# Substitutions in a nanobody designed against acyl carrier protein

Acyl carrier protein is small and strongly acidic, with hydrophobic side chains lying among many carboxylates. A binder must cover nonpolar surface here without stranding the neighbouring charges away from water. The binding labels below rest on predicted structures, so both are computed rather than measured.

Target sequence: MAVNKEDVLAQVIRSIKELSYHHIGDKLNVEDPSKLTINDDLWFDELDRIELIMELEEHYEIEIDDEKVEAAVTVGDVVNLVEKLVNELG

Starting nanobody: QVQLVESGGGLVQPGGSLRLSCAASGFTISTYSMGWFRQDPGKEREFVAALLKKGDYPAYADSVKGRFTISRDNAKNTLYLQMNNPKPEDTAVYYCARNERGYGVRDPESYDYWGQGTQVTVSS

Folding the sequences together gives this model.
Amino acid sequence: MAVNKEDVLAQVIRSIKELSYHHIGDKLNVEDPSKLTINDDLWFDELDRIELIMELEEHYEIEIDDEKVEAAVTVGDVVNLVEKLVNELG
Amino acid sequence: QVQLVESGGGLVQPGGSLRLSCAASGFTISTYSMGWFRQDPGKEREFVAALLKKGDYPAYADSVKGRFTISRDNAKNTLYLQMNNPKPEDTAVYYCARNERGYGVRDPESYDYWGQGTQVTVSS
Repeated sequence: MAVNKEDVLAQVIRSIKELSYHHIGDKLNVEDPSKLTINDDLWFDELDRIELIMELEEHYEIEIDDEKVEAAVTVGDVVNLVEKLVNELG
Repeated sequence: QVQLVESGGGLVQPGGSLRLSCAASGFTISTYSMGWFRQDPGKEREFVAALLKKGDYPAYADSVKGRFTISRDNAKNTLYLQMNNPKPEDTAVYYCARNERGYGVRDPESYDYWGQGTQVTVSS
């Protein structure tokens, strides 16, 4: 089943908000959240990154290689990775 | 009937060690992320450690890193917290818990079942 990048971005943003049970929302109030860096802009540590990936794996029913996760620098990198994997199944 | 039962608490001297156990029933422990929290009277529960279901990835509060180790034995359906070099500030009631949400392991509100707790007292 195919997804588009806009829908995947929206879902990744929802997932980030849910993982950050405290106030991350101001960091997401930018013109293009796909350019935000996961480590520096969102202050995700390794645990936060793993949890984001686990939520997305469950949501989309996919498996995401740990090595590809480690290469993702921005929100947009995660979106592109998820979009590619979901569309490969469709 | 999900149930979590902690054991192994007690009095320990600084520099010693203690291992806490959390026996789970009513579910398979390997299918959930699991956590350890602690609480002093009149304070909020404090995150200590968690073990994620994905790859058994461990997470620790900064105050316990390098001293405590979380693990599980799937054959015994049991979660452990190995407490090495405990300090007086580690004195608390320790709770194990199951993470229902699948994420947010540092947040007590992400956990749906809690044990009754086991007291750990580190002599000063």

Numbering is sequential along each chain, not by an antibody scheme. All substitutions are in the binder, and each mutant is built from and compared with the current lead, initially the starting nanobody.

## 1. A59G

The predicted binding verdict for A59G is steady. Binder Ala59, in CDR2, rests against target Leu47, which glycine only grazes. The methyl group appears to contribute little, and the mutant is not retained.

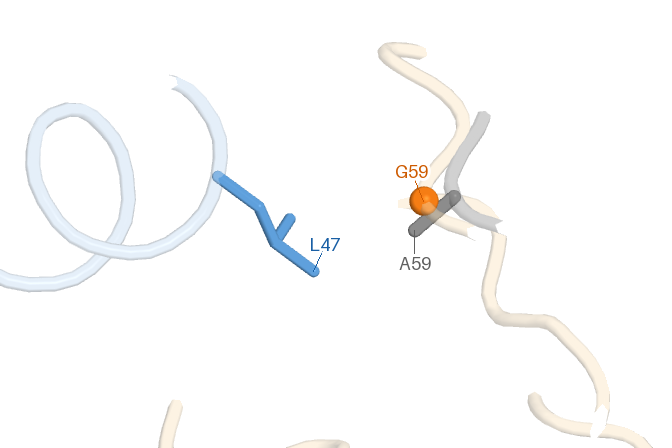
A59G is shown beside target Leu47, with the old side chain gray, the new one orange and target residues blue. Each close-up shows one of several predicted models, with close polar atoms joined by dashes; the text goes by what most predictions agree on, which may be fewer bonds.

## 2. L52I, Y103D and R106E

With L52I, Y103D and R106E, predicted affinity declines sharply from the current lead, and no reliable complex emerges. In the lead, CDR2 Leu52 covers target Leu47, Ile50 and Met54. In CDR3, Tyr103 meets target Glu18, Leu19, Glu51 and Glu55, while Arg106 pairs with target Asp45 and Asp48. Two new carboxylates would plausibly be repelled here, although no substitution is isolated.

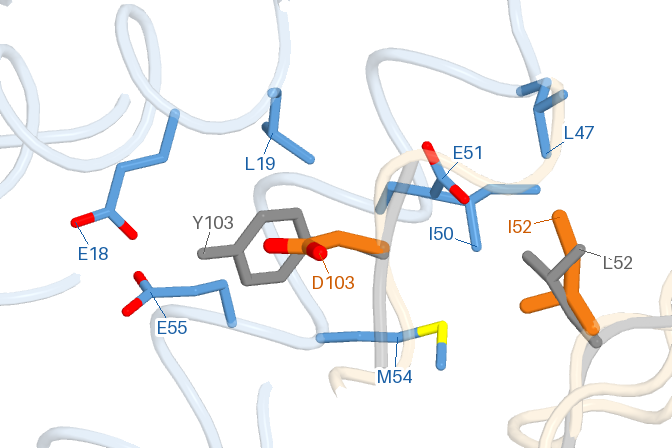
Y103D and L52I are overlaid on the earlier pose, near target Leu19, Leu47, Ile50, Glu51 and Met54.

## 3. L52F

Here L52F is examined, and predicted binding is diminished. The mutant cannot be placed on the target with confidence. A rigid ring may fit poorly where leucine lies against target Leu47, Ile50 and Met54.

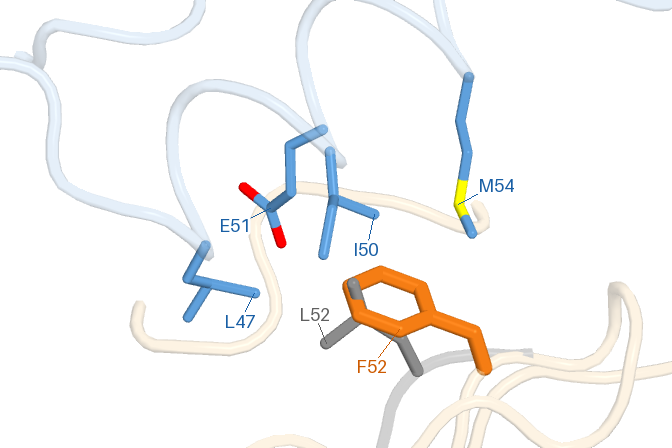
L52F is shown with target Leu47, Ile50, Glu51 and Met54.

## 4. G104R

For G104R, the computed verdict is improved binding. This CDR3 position keeps its backbone hydrogen bond to target Glu51, and the new side chain reaches target Leu19. Binder Tyr103 exchanges its hydrogen bond to target Glu18 for one to Glu58 and gains contact with Met54. Arginine probably suits the site by combining an aliphatic stem with positive charge. The mutant becomes the current lead.

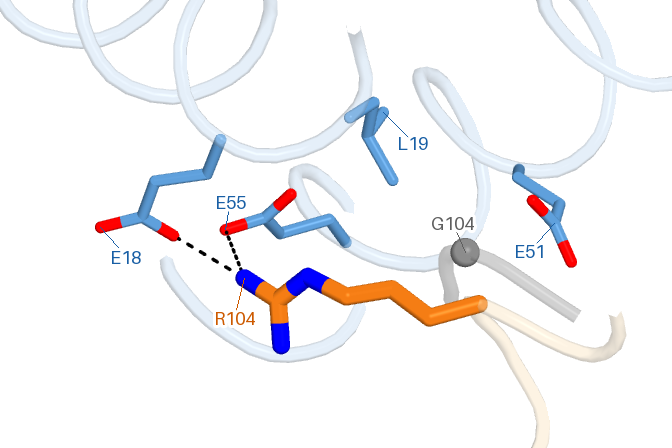
G104R is shown with target Glu18, Leu19, Glu51 and Glu55.

## 5. Y57K

Modelled affinity for Y57K falls below that of the current lead. Binder Tyr57, in CDR2, spans target Glu46, Leu47 and Ile50, whereas lysine keeps only Ile50. Positive charge, and a new contact between binder Arg104 and target Glu18, apparently fail to make up for the lost ring.

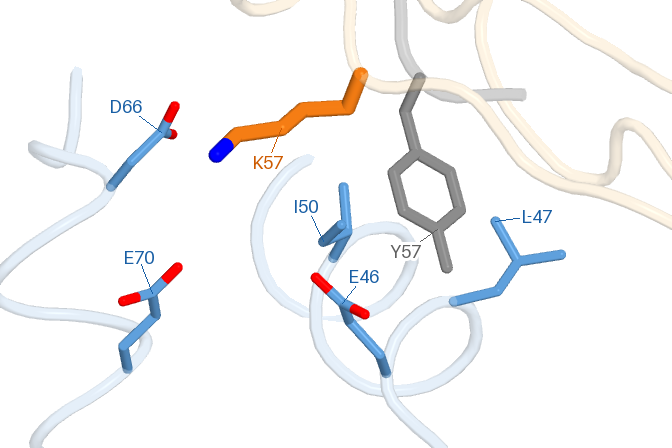
Y57K is shown with target Glu46, Leu47, Ile50, Asp66 and Glu70.

## 6. K53R, G55L and E109A

K53R, G55L and E109A are examined together, and predicted binding is enhanced. In CDR2, Arg53 preserves the lysine's contact with target Met54, while Leu55 reaches target Ile50 and Asp66 from a previously unengaged position. Binder Lys54 also gains Ile50, although Leu52 loses Met54. CDR3 position 109 has no persistent contact before or after. Added packing and one fewer negative charge could both help, but their effects are not separated. All three substitutions enter the current lead.

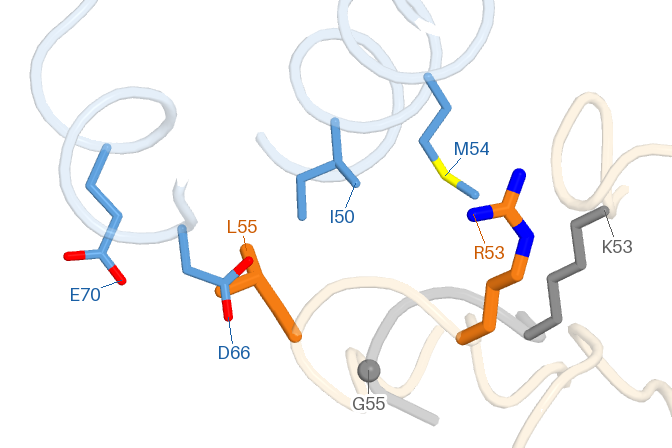
G55L and K53R are shown with target Ile50, Met54, Asp66 and Glu70.

## 7. L52I

The verdict for L52I alone is worsened predicted binding. Isoleucine keeps target Leu47 and adds Met54, but binder Leu55 loses target Ile50. Branching nearer the backbone may disturb CDR2 packing. Together with L52F, this suggests that shape matters at position 52 as well as hydrophobicity.

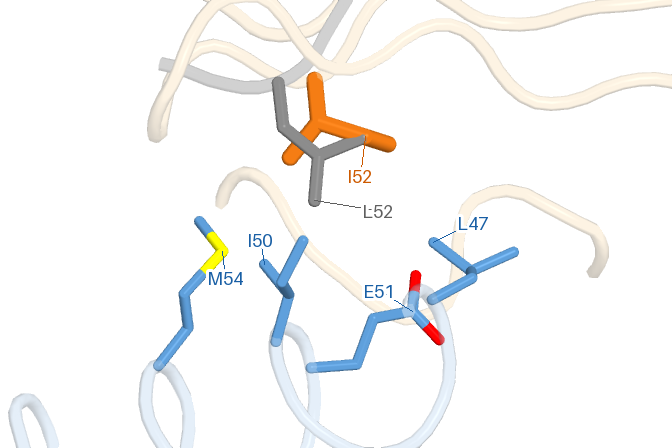
L52I is shown with target Leu47, Ile50, Glu51 and Met54.

## 8. K54N, R101H and G102S

Computed affinity drops far below the current lead with K54N, R101H and G102S. Binder Lys54 lies along target Ile50 and Met54, forms salt bridges with Glu57 and Asp66, and hydrogen-bonds to the Ile64 backbone. Asparagine keeps none of these. In CDR3, His101 loses the arginine's salt bridge to target Glu58, while Ser102, like glycine, only brushes Met54. Binder Leu55 also loses its packing. Removing two long cations is a likely cause, though their shares are unknown.

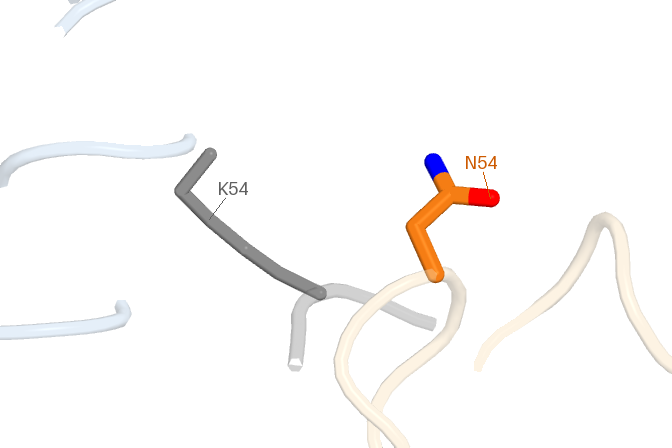
K54N is shown with the old binder overlaid on the new pose and no target residue near enough to draw.

## 9. D107Q

Here D107Q is examined, and predicted binding is essentially unaffected. Binder Asp107, in CDR3, only skims target Tyr21, and glutamine has no lasting contact. Removing this peripheral charge brings no evident benefit, and the lead stands.

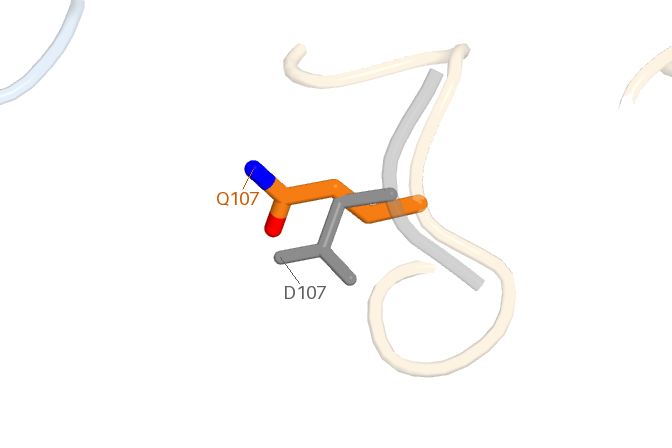
D107Q is shown with no target residue near enough to draw.

## 10. D107P

For D107P, the modelled verdict is improved binding. Proline makes no persistent target contact, but the interface changes elsewhere. Binder Arg53 gains salt bridges to target Glu57 and Glu58, and Leu52 recovers Met54, while binder Tyr103 withdraws from target Glu51, Met54 and Glu55. Since glutamine removes the same charge without benefit, proline probably acts by constraining the CDR3 backbone. The mutant becomes the current lead.

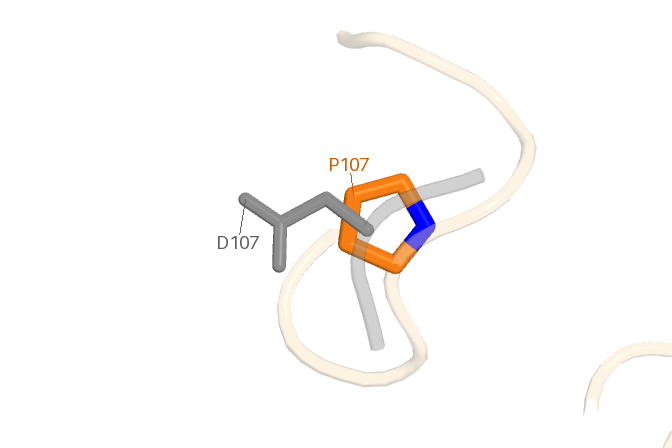
D107P is shown with no target residue in range.

## 11. I29F

Predicted affinity for I29F shows no real departure from the current lead. Neither residue at this CDR1 position holds a contact with the target, consistent with the neutral result. Ile29 is kept.

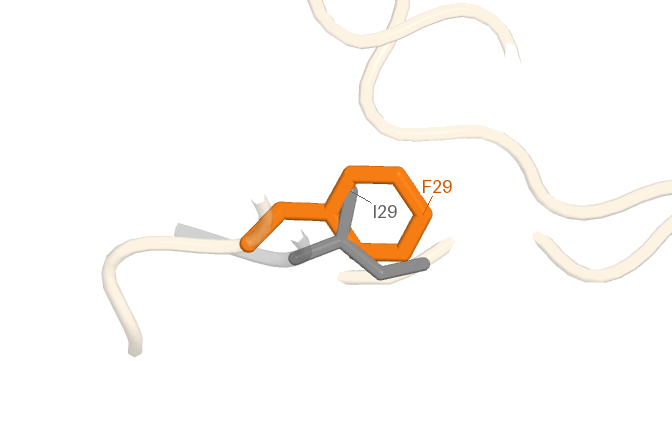
I29F is shown with no target residue close enough to include.

## 12. L55V

Here L55V is examined, and predicted binding is greatly diminished. In the current lead, binder Leu55 contacts target Ile50, Asp66 and Glu70 and makes a backbone hydrogen bond to Asp66. Valine retains only the packing against Asp66. It is probably too short to span this surface.

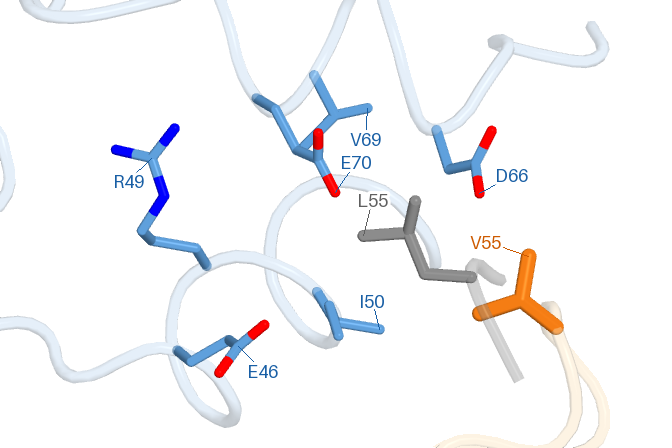
L55V is shown with target Ile50, Asp66, Val69 and Glu70.

## 13. L55R

The computed verdict for L55R is much worsened binding. Arginine forms salt bridges with target Glu57 and Asp66 and a hydrogen bond to the Ile64 backbone, but gives up Ile50 and Glu70. Binder Arg106 regains target Asp45, Leu47 and Asp48, while binder Arg53 loses its bridge to Glu57 and Lys54 leaves Ile50. The new ion pairs seem to come at the cost of a better-fitting arrangement.

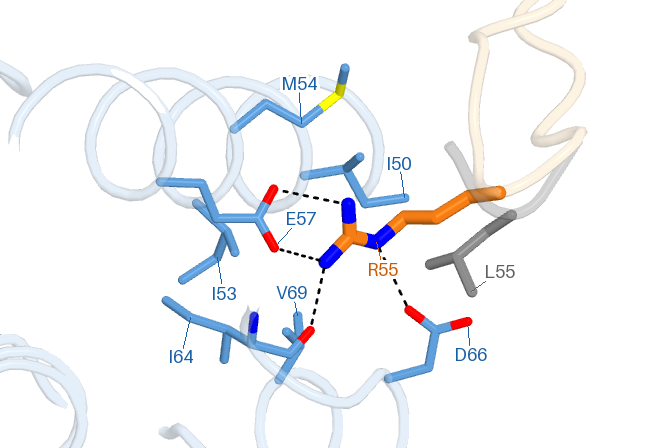
L55R is shown with the old binder overlaid on the new pose, near target Ile50, Met54, Glu57, Ile64 and Asp66.

## 14. R53M, G102N and R104L

With R53M, G102N and R104L, predicted affinity declines steeply and the binding mode is unresolved. In the lead, binder Arg53 bridges target Glu57 and Glu58, and Arg104 hydrogen-bonds to target Tyr21 and the Leu19 backbone. Hydrophobic side chains cannot reproduce these bonds. Asparagine may also crowd target Met54, Glu55 and Glu58, which binder Gly102 just reaches. The individual effects remain unknown.

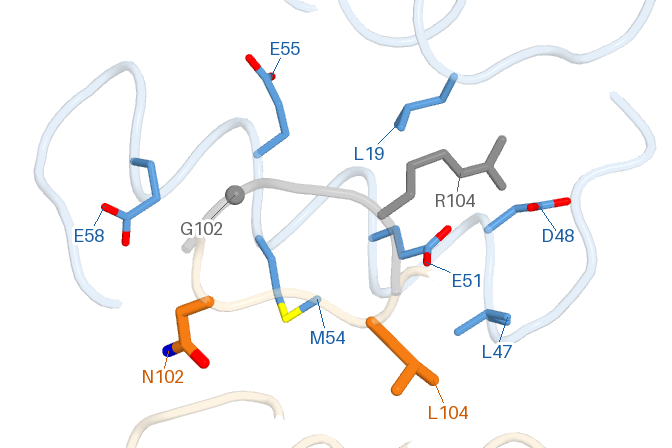
R104L and G102N are overlaid on the earlier pose, near target Leu19, Glu51, Met54, Glu55 and Glu58.

## 15. R53W, L55H and R101H

R53W, L55H and R101H are examined together, and predicted binding is strongly diminished. Binder Trp53 only grazes target Met54, and His101 disengages, removing the arginines' salt bridges to target Glu57 and Glu58. Binder His55 hydrogen-bonds to Glu57 and Asp66 but leaves Ile50, while binder Lys54 loses Ile50, Met54 and Ile64. The rings apparently replace neither the charge pairing nor the packing, though none can be singled out.

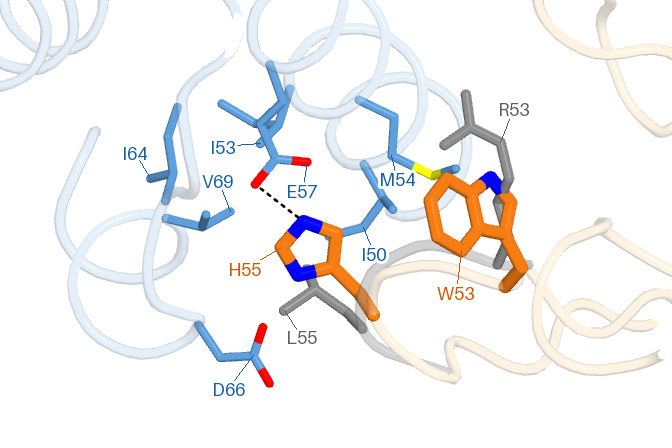
L55H and R53W are shown with the old binder overlaid on the new pose, near target Ile50, Met54, Glu57 and Asp66.

## 16. K54T, L55N and R104N

For K54T, L55N and R104N, the verdict is far worse predicted binding, with no dependable model of the complex. In the lead, binder Lys54 bridges target Glu57 and Glu63, Leu55 covers target Ile50, and Arg104 lies against target Leu19, Tyr21 and Glu51. Shorter, neutral polar replacements plausibly sacrifice reach, charge and nonpolar surface at once.

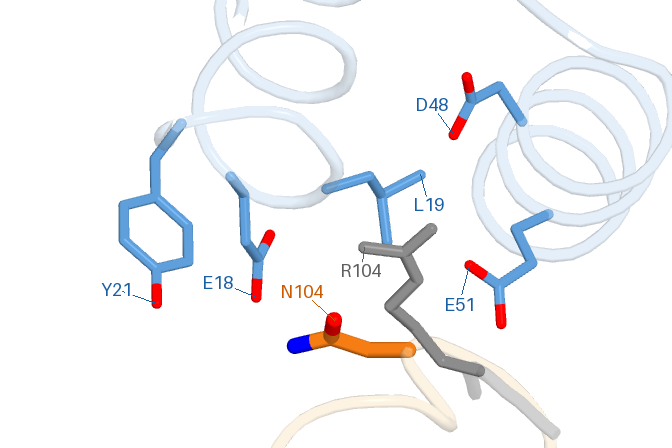
R104N is shown with target Glu18, Leu19, Tyr21, Asp48 and Glu51.

## 17. R106S

Modelled affinity for R106S stays about level with the current lead. Binder Arg106 now lacks its original salt bridges and only brushes target Leu47, and serine has no stable contact. Its charge appears dispensable in this lead, which remains unchanged.

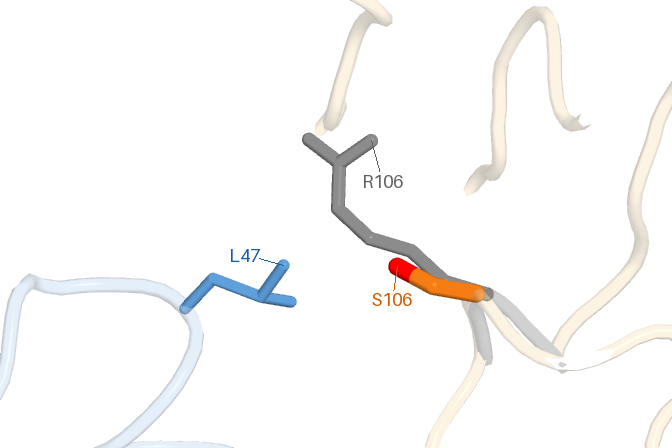
R106S is shown beside target Leu47.

## 18. L55Y

Here L55Y is examined, and predicted binding is diminished. Tyrosine keeps target Ile50 and Asp66 and hydrogen-bonds to the latter, but loses Glu70. Binder Arg104 also stops packing against target Tyr21. Retaining Ile50 may explain why the decline is smaller than with valine or arginine.

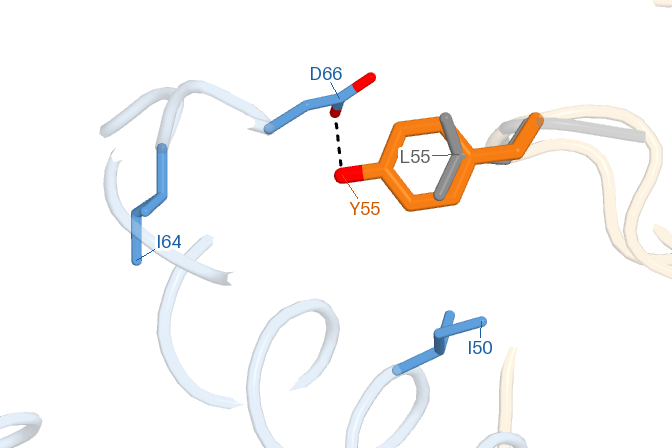
L55Y is shown with the old binder overlaid on the new pose, near target Ile50, Ile64 and Asp66.

## 19. Y57L

The computed verdict for Y57L is much worsened binding. Leucine meets the same target residues as tyrosine, namely Glu46, Leu47 and Ile50, and binder Lys54 adds a salt bridge to target Asp66. These contacts do not explain the decline. Since lysine also fares worse here, the broad, flat ring may be what matters.

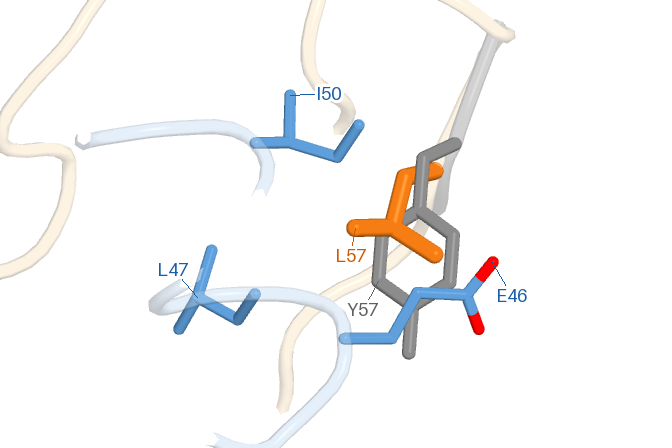
Y57L is shown with target Glu46, Leu47 and Ile50.

## The resulting design and the target's preferences

The best design is mutant 10, which carries K53R, G55L, G104R, D107P and E109A. It is predicted to bind far better than the starting nanobody, with moderate confidence in the modelled interface.

Final nanobody: QVQLVESGGGLVQPGGSLRLSCAASGFTISTYSMGWFRQDPGKEREFVAALLRKLDYPAYADSVKGRFTISRDNAKNTLYLQMNNPKPEDTAVYYCARNERGYRVRPPASYDYWGQGTQVTVSS

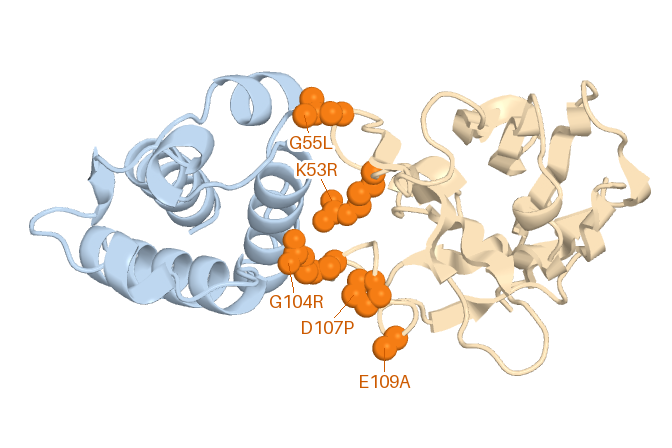
The final complex is shown with the target pale blue, the binder pale orange and side chains that differ from the start as orange spheres.

The predictions favor covering the target's helical patch of Leu47, Ile50 and Met54 with well-fitted side chains: leucine at binder positions 52 and 55, and tyrosine at 57. Binder Val105 adds contact with Leu47 and a backbone hydrogen bond to target Glu51.

Around this patch, they favor long cations that both pack and form polar bonds. Binder Arg53, Lys54 and Arg101 serve target Glu57, Glu58 and Glu63, although they are varied only in combinations. Binder Arg104, supported by a single substitution, engages target Leu19 and Tyr21. Proline at 107 appears to help indirectly, while positions 29, 59 and 106 tolerate the changes tried.

The predictions argue against reshaping either leucine, removing the ring at 57, stripping the engaged cations or, more tentatively, adding carboxylates to CDR3. Even on this acidic target, they disfavor positive charge that displaces hydrophobic packing.